The starting design is a minibinder of 73 residues, set against a class I SAM-dependent methyltransferase from Hyphomicrobiales, a member of an enzyme family that transfers methyl groups from S-adenosylmethionine. Structures and outcomes alike in what follows are computed, not measured in a laboratory.

Target sequence: MIITDAYCAQNRALHASNEHYGTSGKAWAPQVRALADWGRKAILDFGCGKATLARRLGPAYRVTNYDPCIEGLDATPEPHPVVVCGDVLEHVEPECLDAVLAELRRVTQEVGLFVVHLTAARKTLPDGRNAHLMQQPAEWWADALRVAGFAIESEQAGAHEAIFVVRPA

Starting binder sequence: SDPNMGIKAVVFRRARRRLRRQGEGGSPAAALLRRGIRAAERGDRRRVRKYARLTREADRRALSDDAFDFLLS

The two are predicted to dock like this:
Amino acid sequence: MIITDAYCAQNRALHASNEHYGTSGKAWAPQVRALADWGRKAILDFGCGKATLARRLGPAYRVTNYDPCIEGLDATPEPHPVVVCGDVLEHVEPECLDAVLAELRRVTQEVGLFVVHLTAARKTLPDGRNAHLMQQPAEWWADALRVAGFAIESEQAGAHEAIFVVRPA
Amino acid sequence: SDPNMGIKAVVFRRARRRLRRQGEGGSPAAALLRRGIRAAERGDRRRVRKYARLTREADRRALSDDAFDFLLS
């Protein structure tokens, strides 16, 4: 199980009440263009939210938008050469993390761009929890990715986020 | 400080890997790409730009126009 129905409902409520929630994907368009060989390789946006990455990339790029909590975007994704997972993992329920990482490993054929926030979110869920259910240092995430079967090609960590470029180990 | 520096290192690595697969691993462009990797790993934006330009001069096809523009950004 990668996400519970109860949590999906809370996540949808936050998306509905907040026009800027789930819109960070567009920020990585330059990096994604580079990793997708400027449109020559198909992209899976894993946990796409409002799908701002696909919109910023435009029709020259083959993007599949996947989000388990969004009707019409929740079909089990096929493997892709390039997988983007930005601002997703810190929102995953701790009991679901192993399943989510296994799914990411299954769908990532060549390269992944995984961006993780390390600290508290400004938003809270309807049930009162911080929207970042897991607040872990970059090293913790790197170890989790390695256990899941990724090799880390690049890690760039600041105070509040870590950017991983990964490949199948 | 450049948030793209890690990905710029990846761009240089992928270009070098392509040259090696083509039997060009000992070429001047491959050596320049290796220096680009190290510059990016150290966060040295000026040398990243330098080695991108020198690589383009040594072998026009070692970096696509898009890769080149990204490394210069």

In the starting model, the binder met the target mainly through its helix 1 and helix 4. From helix 1, I7 and V10 rested against the target's V165, with I7 also touching Q31. Around them sat polar contacts: N4 hydrogen-bonded to Q31, R13 formed a salt bridge with E153, and the R14 side chain hydrogen-bonded to the backbone of L35. Just ahead of the helix, the backbone of D2 hydrogen-bonded to Q156. From helix 4, D66 and A67 lay against W38, while F70 covered P30, Q31 and A34. This design was the first current lead, and each mutant below was compared with the lead of its moment.

## P to Q at position 3

Position 3 lies in the loop before helix 1. For the mutant with P to Q here, target affinity was predicted to be similar to that of the current lead. P3 had only grazed the target's Q156, whereas Q3 rested against I163, and the binder's F70 also picked up W38. A polar side chain against greasy I163 may add little, which would fit the even result. The lead stayed as it was.

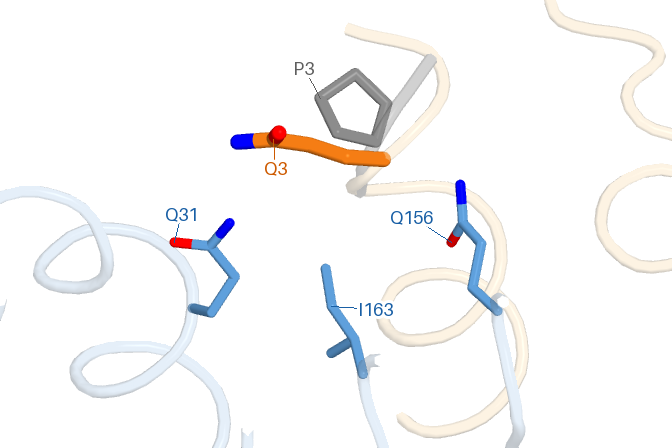
Close-up of P to Q at position 3, with the old side chain in gray, the new one in orange and target residues Q31, Q156 and I163 in blue. Each close-up shows one of several predicted models, with close polar atoms joined by dashes; the text counts only contacts that most of the models share.

## G to S at position 6

G6 sits near the start of helix 1, in light contact with the target's S154 and Q156. With S in its place, the binder's hold on the target was predicted to loosen. S6 still made only light contact, now reaching E155 as well, but the D2 backbone lost its hydrogen bond to Q156. The added side chain, though small, may have crowded this close approach. The substitution was dropped.

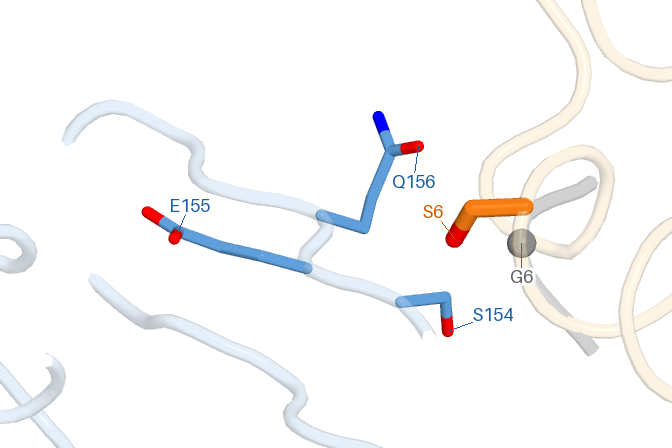
Close-up of G to S at position 6, with target residues S154, E155 and Q156.

## L to R at position 54

Position 54 is in helix 3, away from the target. Changing L to R there was predicted to give tighter binding than the current lead. Neither side chain had a steady target contact. The differences appeared in helix 1, where I7 gained contact with L35 and V11 with A34. How a distant substitution would bring that about is not clear from the contacts. This mutant became the current lead.

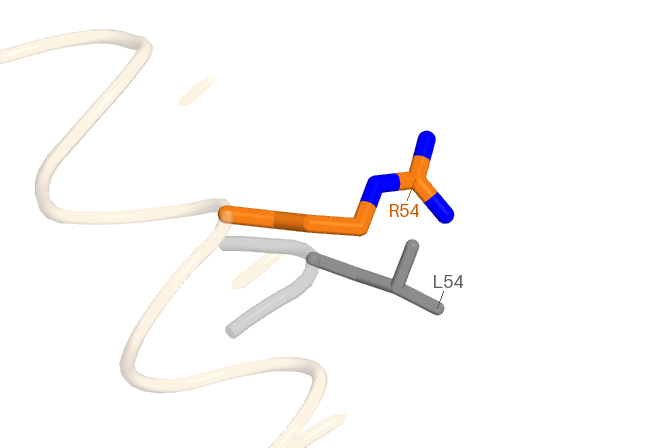
Close-up of L to R at position 54, where no target residue is close enough to be drawn.

## F to V at position 68

F68 belongs to helix 4, but unlike its neighbor A67 it had no steady contact with the target. For the mutant with V here, predicted affinity was higher than the current lead's. V68 did not touch the target steadily either, and no other contact changed notably, so the interface offers no explanation. The substitution was carried forward, joining R54.

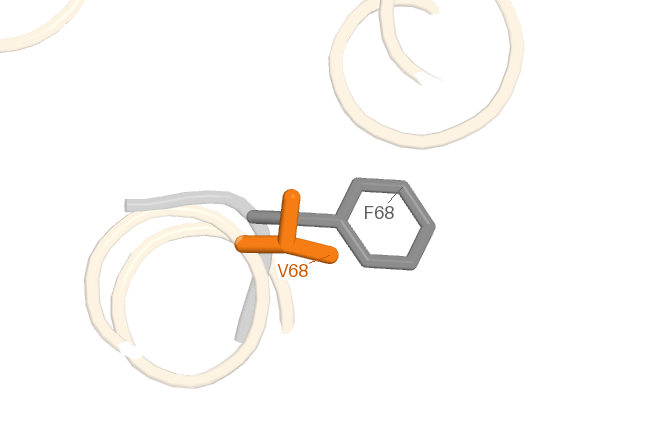
Close-up of F to V at position 68, with no target residue close enough to be drawn.

## I to W at position 7

I7 sits in the middle of the helix 1 contact, against Q31 and V165. With W there, the binder's hold was predicted to loosen greatly. W7 touched more of the target, adding L35 and L113, and elsewhere R17 met R167 while S64 hydrogen-bonded to D37 and R40. Yet the whole pose shifted, N4 lost its hydrogen bond to Q31, and V10 lost its contacts with E153 and V165. W is much larger than I, and making room for it may have cost more than its contacts returned. The lead kept I7.

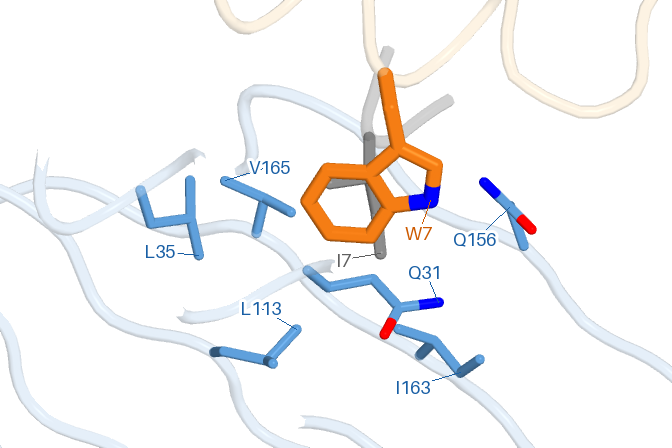
Close-up of I to W at position 7, with target residues Q31, L35, L113, Q156, I163 and V165.

## Four substitutions at positions 24, 57, 60 and 69

This mutant combined E to R at position 24, in a loop; E to R at position 57, in helix 3; R to P at position 60, in a loop; and D to A at position 69, in helix 4. Compared with the current lead, the set was predicted to produce tighter binding. None of the four original side chains had a steady target contact, and of the new ones only P60 came near, lightly touching W38. Nearby, S64 gained contact with D37. Because the four arrived together, none can be given the credit. All were carried forward into the new lead.

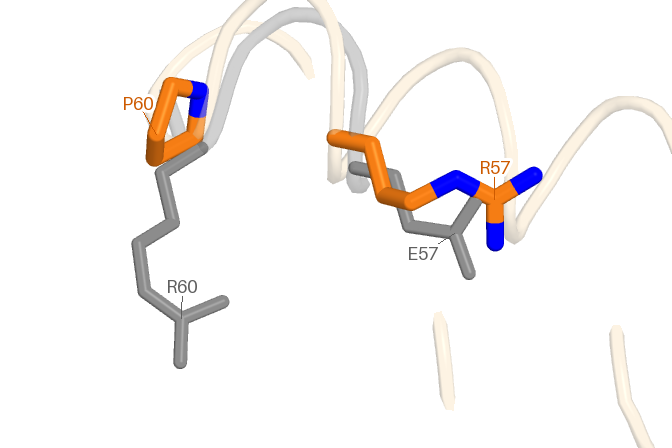
Close-up of R to P at position 60 and E to R at position 57, with no target residue close enough to be drawn.

## A to G at position 67

A67, in helix 4, now rested against the target's A34. For the mutant with G here, predicted affinity was far lower than the current lead's. G67 only skimmed A34. The likely reason is size: G has no side chain to fill the space that A's small methyl group had occupied. The lead kept A67.

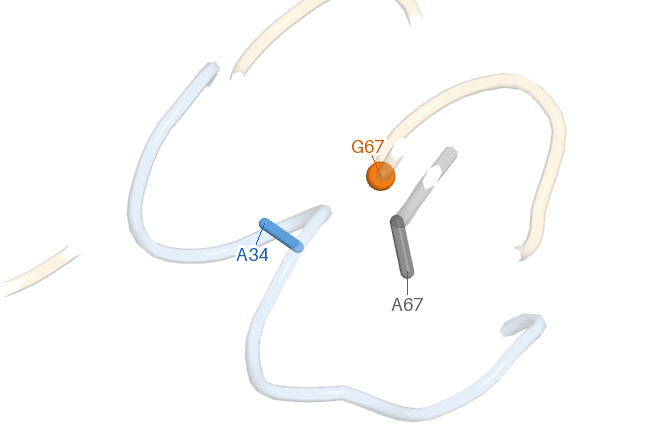
Close-up of A to G at position 67, with target residue A34.

## D to L at position 66

In the lead, D66 of helix 4 lay against R33 and hydrogen-bonded to Y61. With L at this position, the binder's hold on the target was predicted to loosen greatly. L66 turned up against W38 instead, both contacts of D66 were gone, and S64 lost its touch on D37. D's negative charge suits a neighbor like R33, and greasy L cannot replace it. The substitution was not kept.

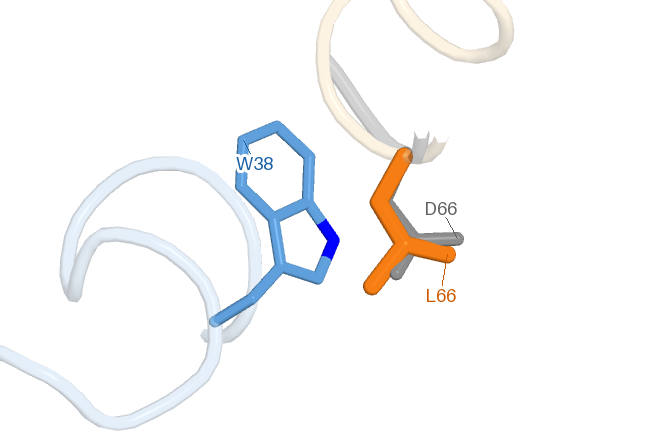
Close-up of D to L at position 66, with the old binder laid onto the new pose and target residue W38.

## S to D at position 64

S64 lies in the loop leading into helix 4, against D37 and W38. Changing S to D was predicted to produce looser binding than the current lead. D64 formed a salt bridge with R40, but its contacts with D37 and W38 disappeared. Two negative charges repel, so D64 may have been poorly placed beside D37, and the new salt bridge did not make up for it in the prediction. S64 stayed.

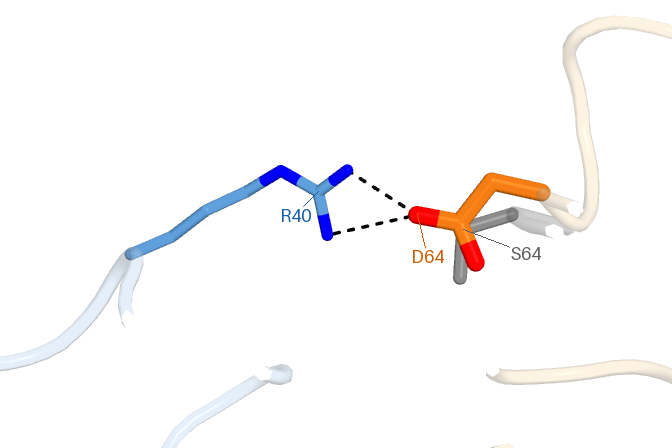
Close-up of S to D at position 64, with the old binder laid onto the new pose and target residue R40.

## I to V at position 7

This mutant returned to the middle of helix 1 with a gentler change, I to V. Its predicted affinity was similar to the current lead's. V7 kept the contacts with Q31 and V165. Nearby, N4 settled against Q31, and the backbones of M5 and G6 hydrogen-bonded to Q156 and S154, while S64 lost its contact with D37. V is only slightly smaller than I and just as greasy, which probably explains the even result. The lead did not change.

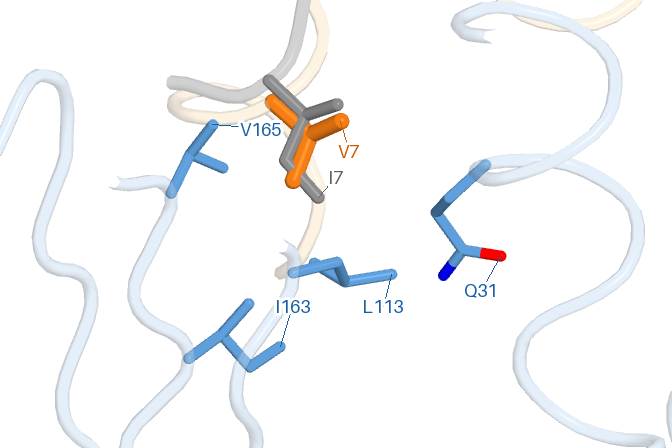
Close-up of I to V at position 7, with target residues Q31, L113, I163 and V165.

## S to M at position 64

Here the loop residue beside D37 and W38 was changed again, from S to M. With M present, the binder's hold was predicted to loosen. M64 lay against R40 rather than D37 and W38, and the pose shifted. I7 and V10 gained L35, and V11 gained W38, but N4 lost its hydrogen bond to Q31, V10 lost V165, and R14 lost V111. M is much bulkier than S and may not fit where S64 sat. The lead kept S.

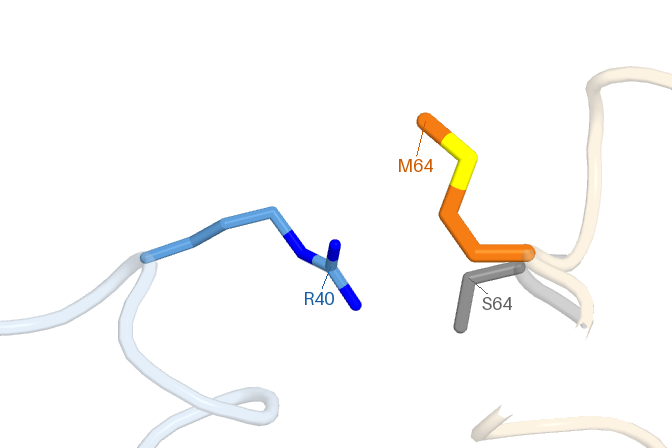
Close-up of S to M at position 64, with the old binder laid onto the new pose and target residue R40.

## Four substitutions at positions 7, 17, 63 and 65

This mutant carried I to N at position 7 and R to T at position 17, both in helix 1, with L to I at position 63, in a loop, and D to Y at position 65, in helix 4. Together they were predicted to produce far looser binding than the current lead. Before the change, I7 touched Q31 and V165, R17 formed a salt bridge with E153 despite the like charge of nearby R167, and L63 and D65 brushed W38. The mutant's placement was too uncertain for its new contacts to be read. Losing a greasy side chain and a charged one may both have hurt, but the shares cannot be separated. None was kept.

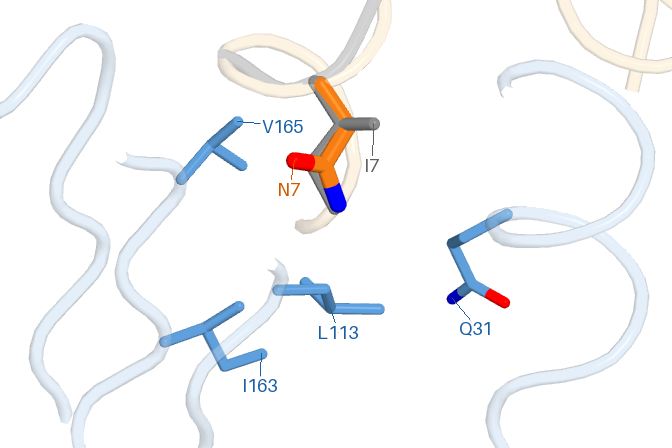
Close-up of I to N at position 7, with the mutant laid onto the earlier design's pose and target residues Q31, L113, I163 and V165.

## L to M at position 63

L63, in the loop before helix 4, made slight contact with W38. For the mutant with M here, predicted affinity was lower than the current lead's. M63 made the same slight contact, and nothing else changed notably, so the contacts do not account for the drop. The lead kept L63.

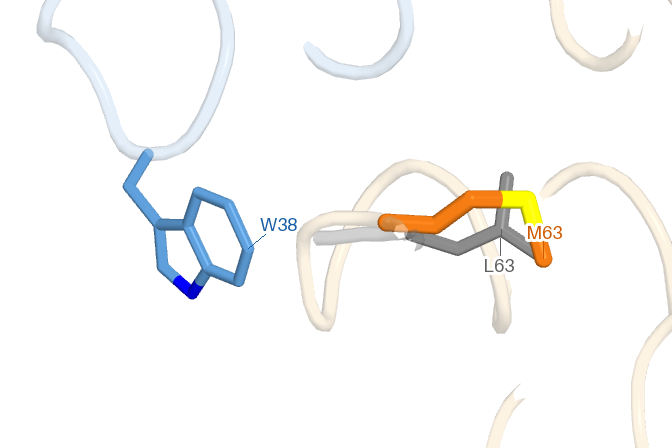
Close-up of L to M at position 63, with target residue W38.

## F to E at position 70

F70, in helix 4, covered P30, Q31 and A34. With E in its place, the binder's hold was predicted to loosen greatly. E70 still reached Q31 and A34 but lost P30, and both the N4 hydrogen bond to Q31 and the S64 contact with D37 went too. A charged side chain is a poor stand-in for a broad aromatic ring against P30 and A34. F70 stayed.

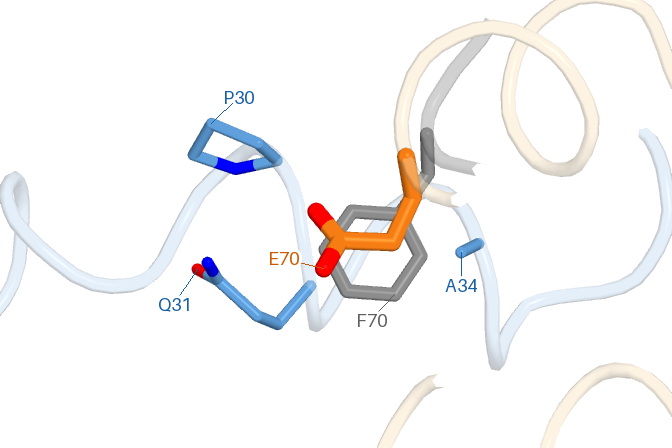
Close-up of F to E at position 70, with target residues P30, Q31 and A34.

## I to M at position 7

At the same helix 1 position, I was now replaced by M. Compared with the current lead, this was predicted to produce far looser binding. M7 held on to Q31 and V165 and even added L35, so the listed contacts do not explain the large drop. The substitution was dropped.

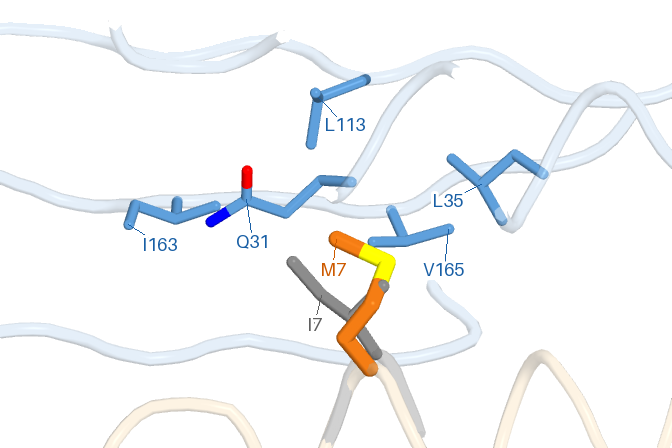
Close-up of I to M at position 7, with target residues Q31, L35, L113, I163 and V165.

## V to F at position 11

V11, in helix 1, lightly touched A34 and L35. For the mutant with F here, predicted affinity was far lower than the current lead's. F11 made fuller contact with A34 and W38, I7 gained L35, R13 hydrogen-bonded to the backbone of E153, and D66 met W38. But the pose shifted, costing N4 its bond to Q31, I7 its contact with V165, and R14 its bond to the L35 backbone. F's extra bulk probably pushed the helix out of place. V11 was kept.

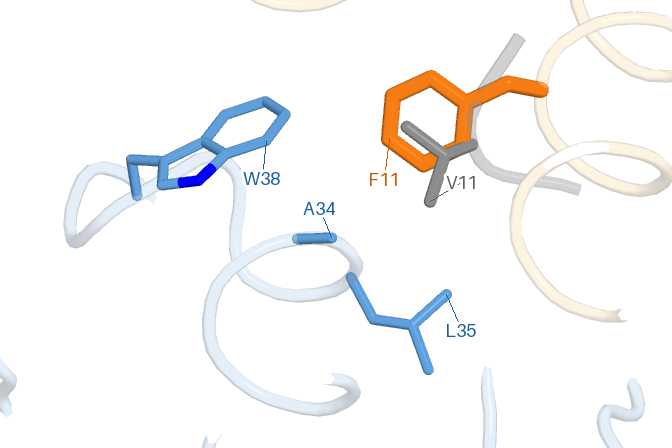
Close-up of V to F at position 11, with target residues A34, L35 and W38.

## P to F at position 60

P60, in the loop after helix 3, lightly touched W38. With F there, the binder's hold was predicted to loosen. F60 had no steady target contact. I7 gained L35, but R14 now sat close to K41, and the repulsion between their like charges may have contributed. The lead kept P60.

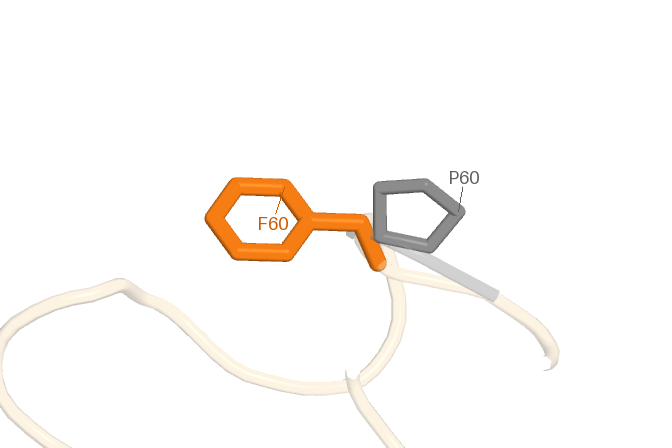
Close-up of P to F at position 60, with the old binder laid onto the new pose and no target residue close enough to be drawn.

## Four substitutions at positions 11, 13, 14 and 18

All four changes fell in helix 1: V to I at position 11, R to K at position 13, R to H at position 14, and R to T at position 18. The set was predicted to produce far looser binding than the current lead. I11 rested against A34, and I7 gained L35. However, K13 only grazed E153, where R13 had held a salt bridge; H14 lost R14's contacts with the L35 backbone, E110 and V111; and T18 lost R18's salt bridge with D37. Lost charge pairing is a plausible cause, though no single substitution can be blamed. The lead stood.

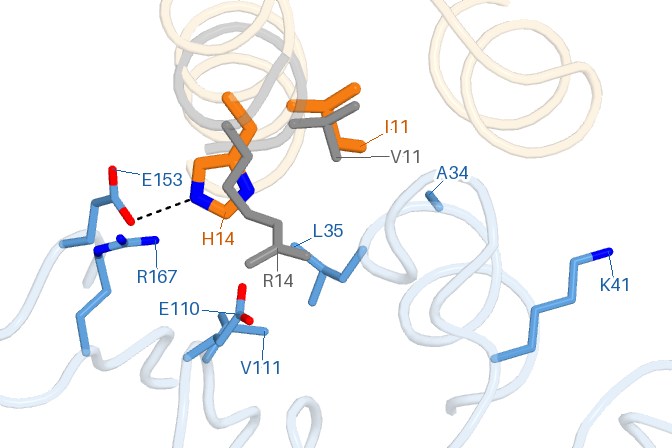
Close-up of R to H at position 14 and V to I at position 11, with target residues A34, L35, K41, E110, V111, E153 and R167.

## The final design

The best design overall was the mutant that took in R24, R57, P60 and A69 on top of R54 and V68. Its affinity was predicted to be far higher than the starting design's.

Final binder sequence: SDPNMGIKAVVFRRARRRLRRQGRGGSPAAALLRRGIRAAERGDRRRVRKYARRTRRADPRALSDDAVAFLLS

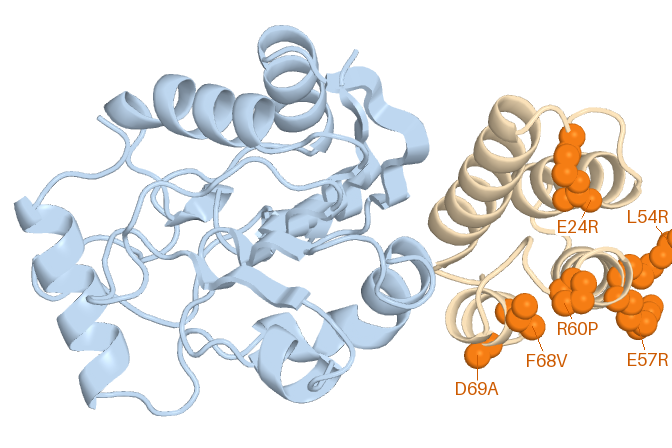
The whole final complex, with the target in pale blue, the binder in pale orange and the side chains that differ from the start as orange spheres.

## What this target wants from a binder

The predictions favor a greasy, medium-sized side chain at position 7, against Q31 and V165: I and V came out even, while W and M fell far behind. At position 11, V was favored over F; I was tried only within a group. Around this core, R13, R14, R17 and R18 pair with the acidic E153, E110 and D37. Losing them in groups went with large predicted losses, though no R was tested alone.

On helix 4, the predictions favor F at position 70 for P30, Q31 and A34, A at position 67 for A34, and D at position 66 for R33 and Y61. In the loop before it, small S64 beside D37 and W38 was favored over charged D and bulky M, and L63 over M.

What to avoid is bulk that shifts the pose, and new contacts bought by giving up old ones. Substitutions away from the interface can also matter: R54 and V68 each improved the prediction without touching the target, for reasons the contacts leave open.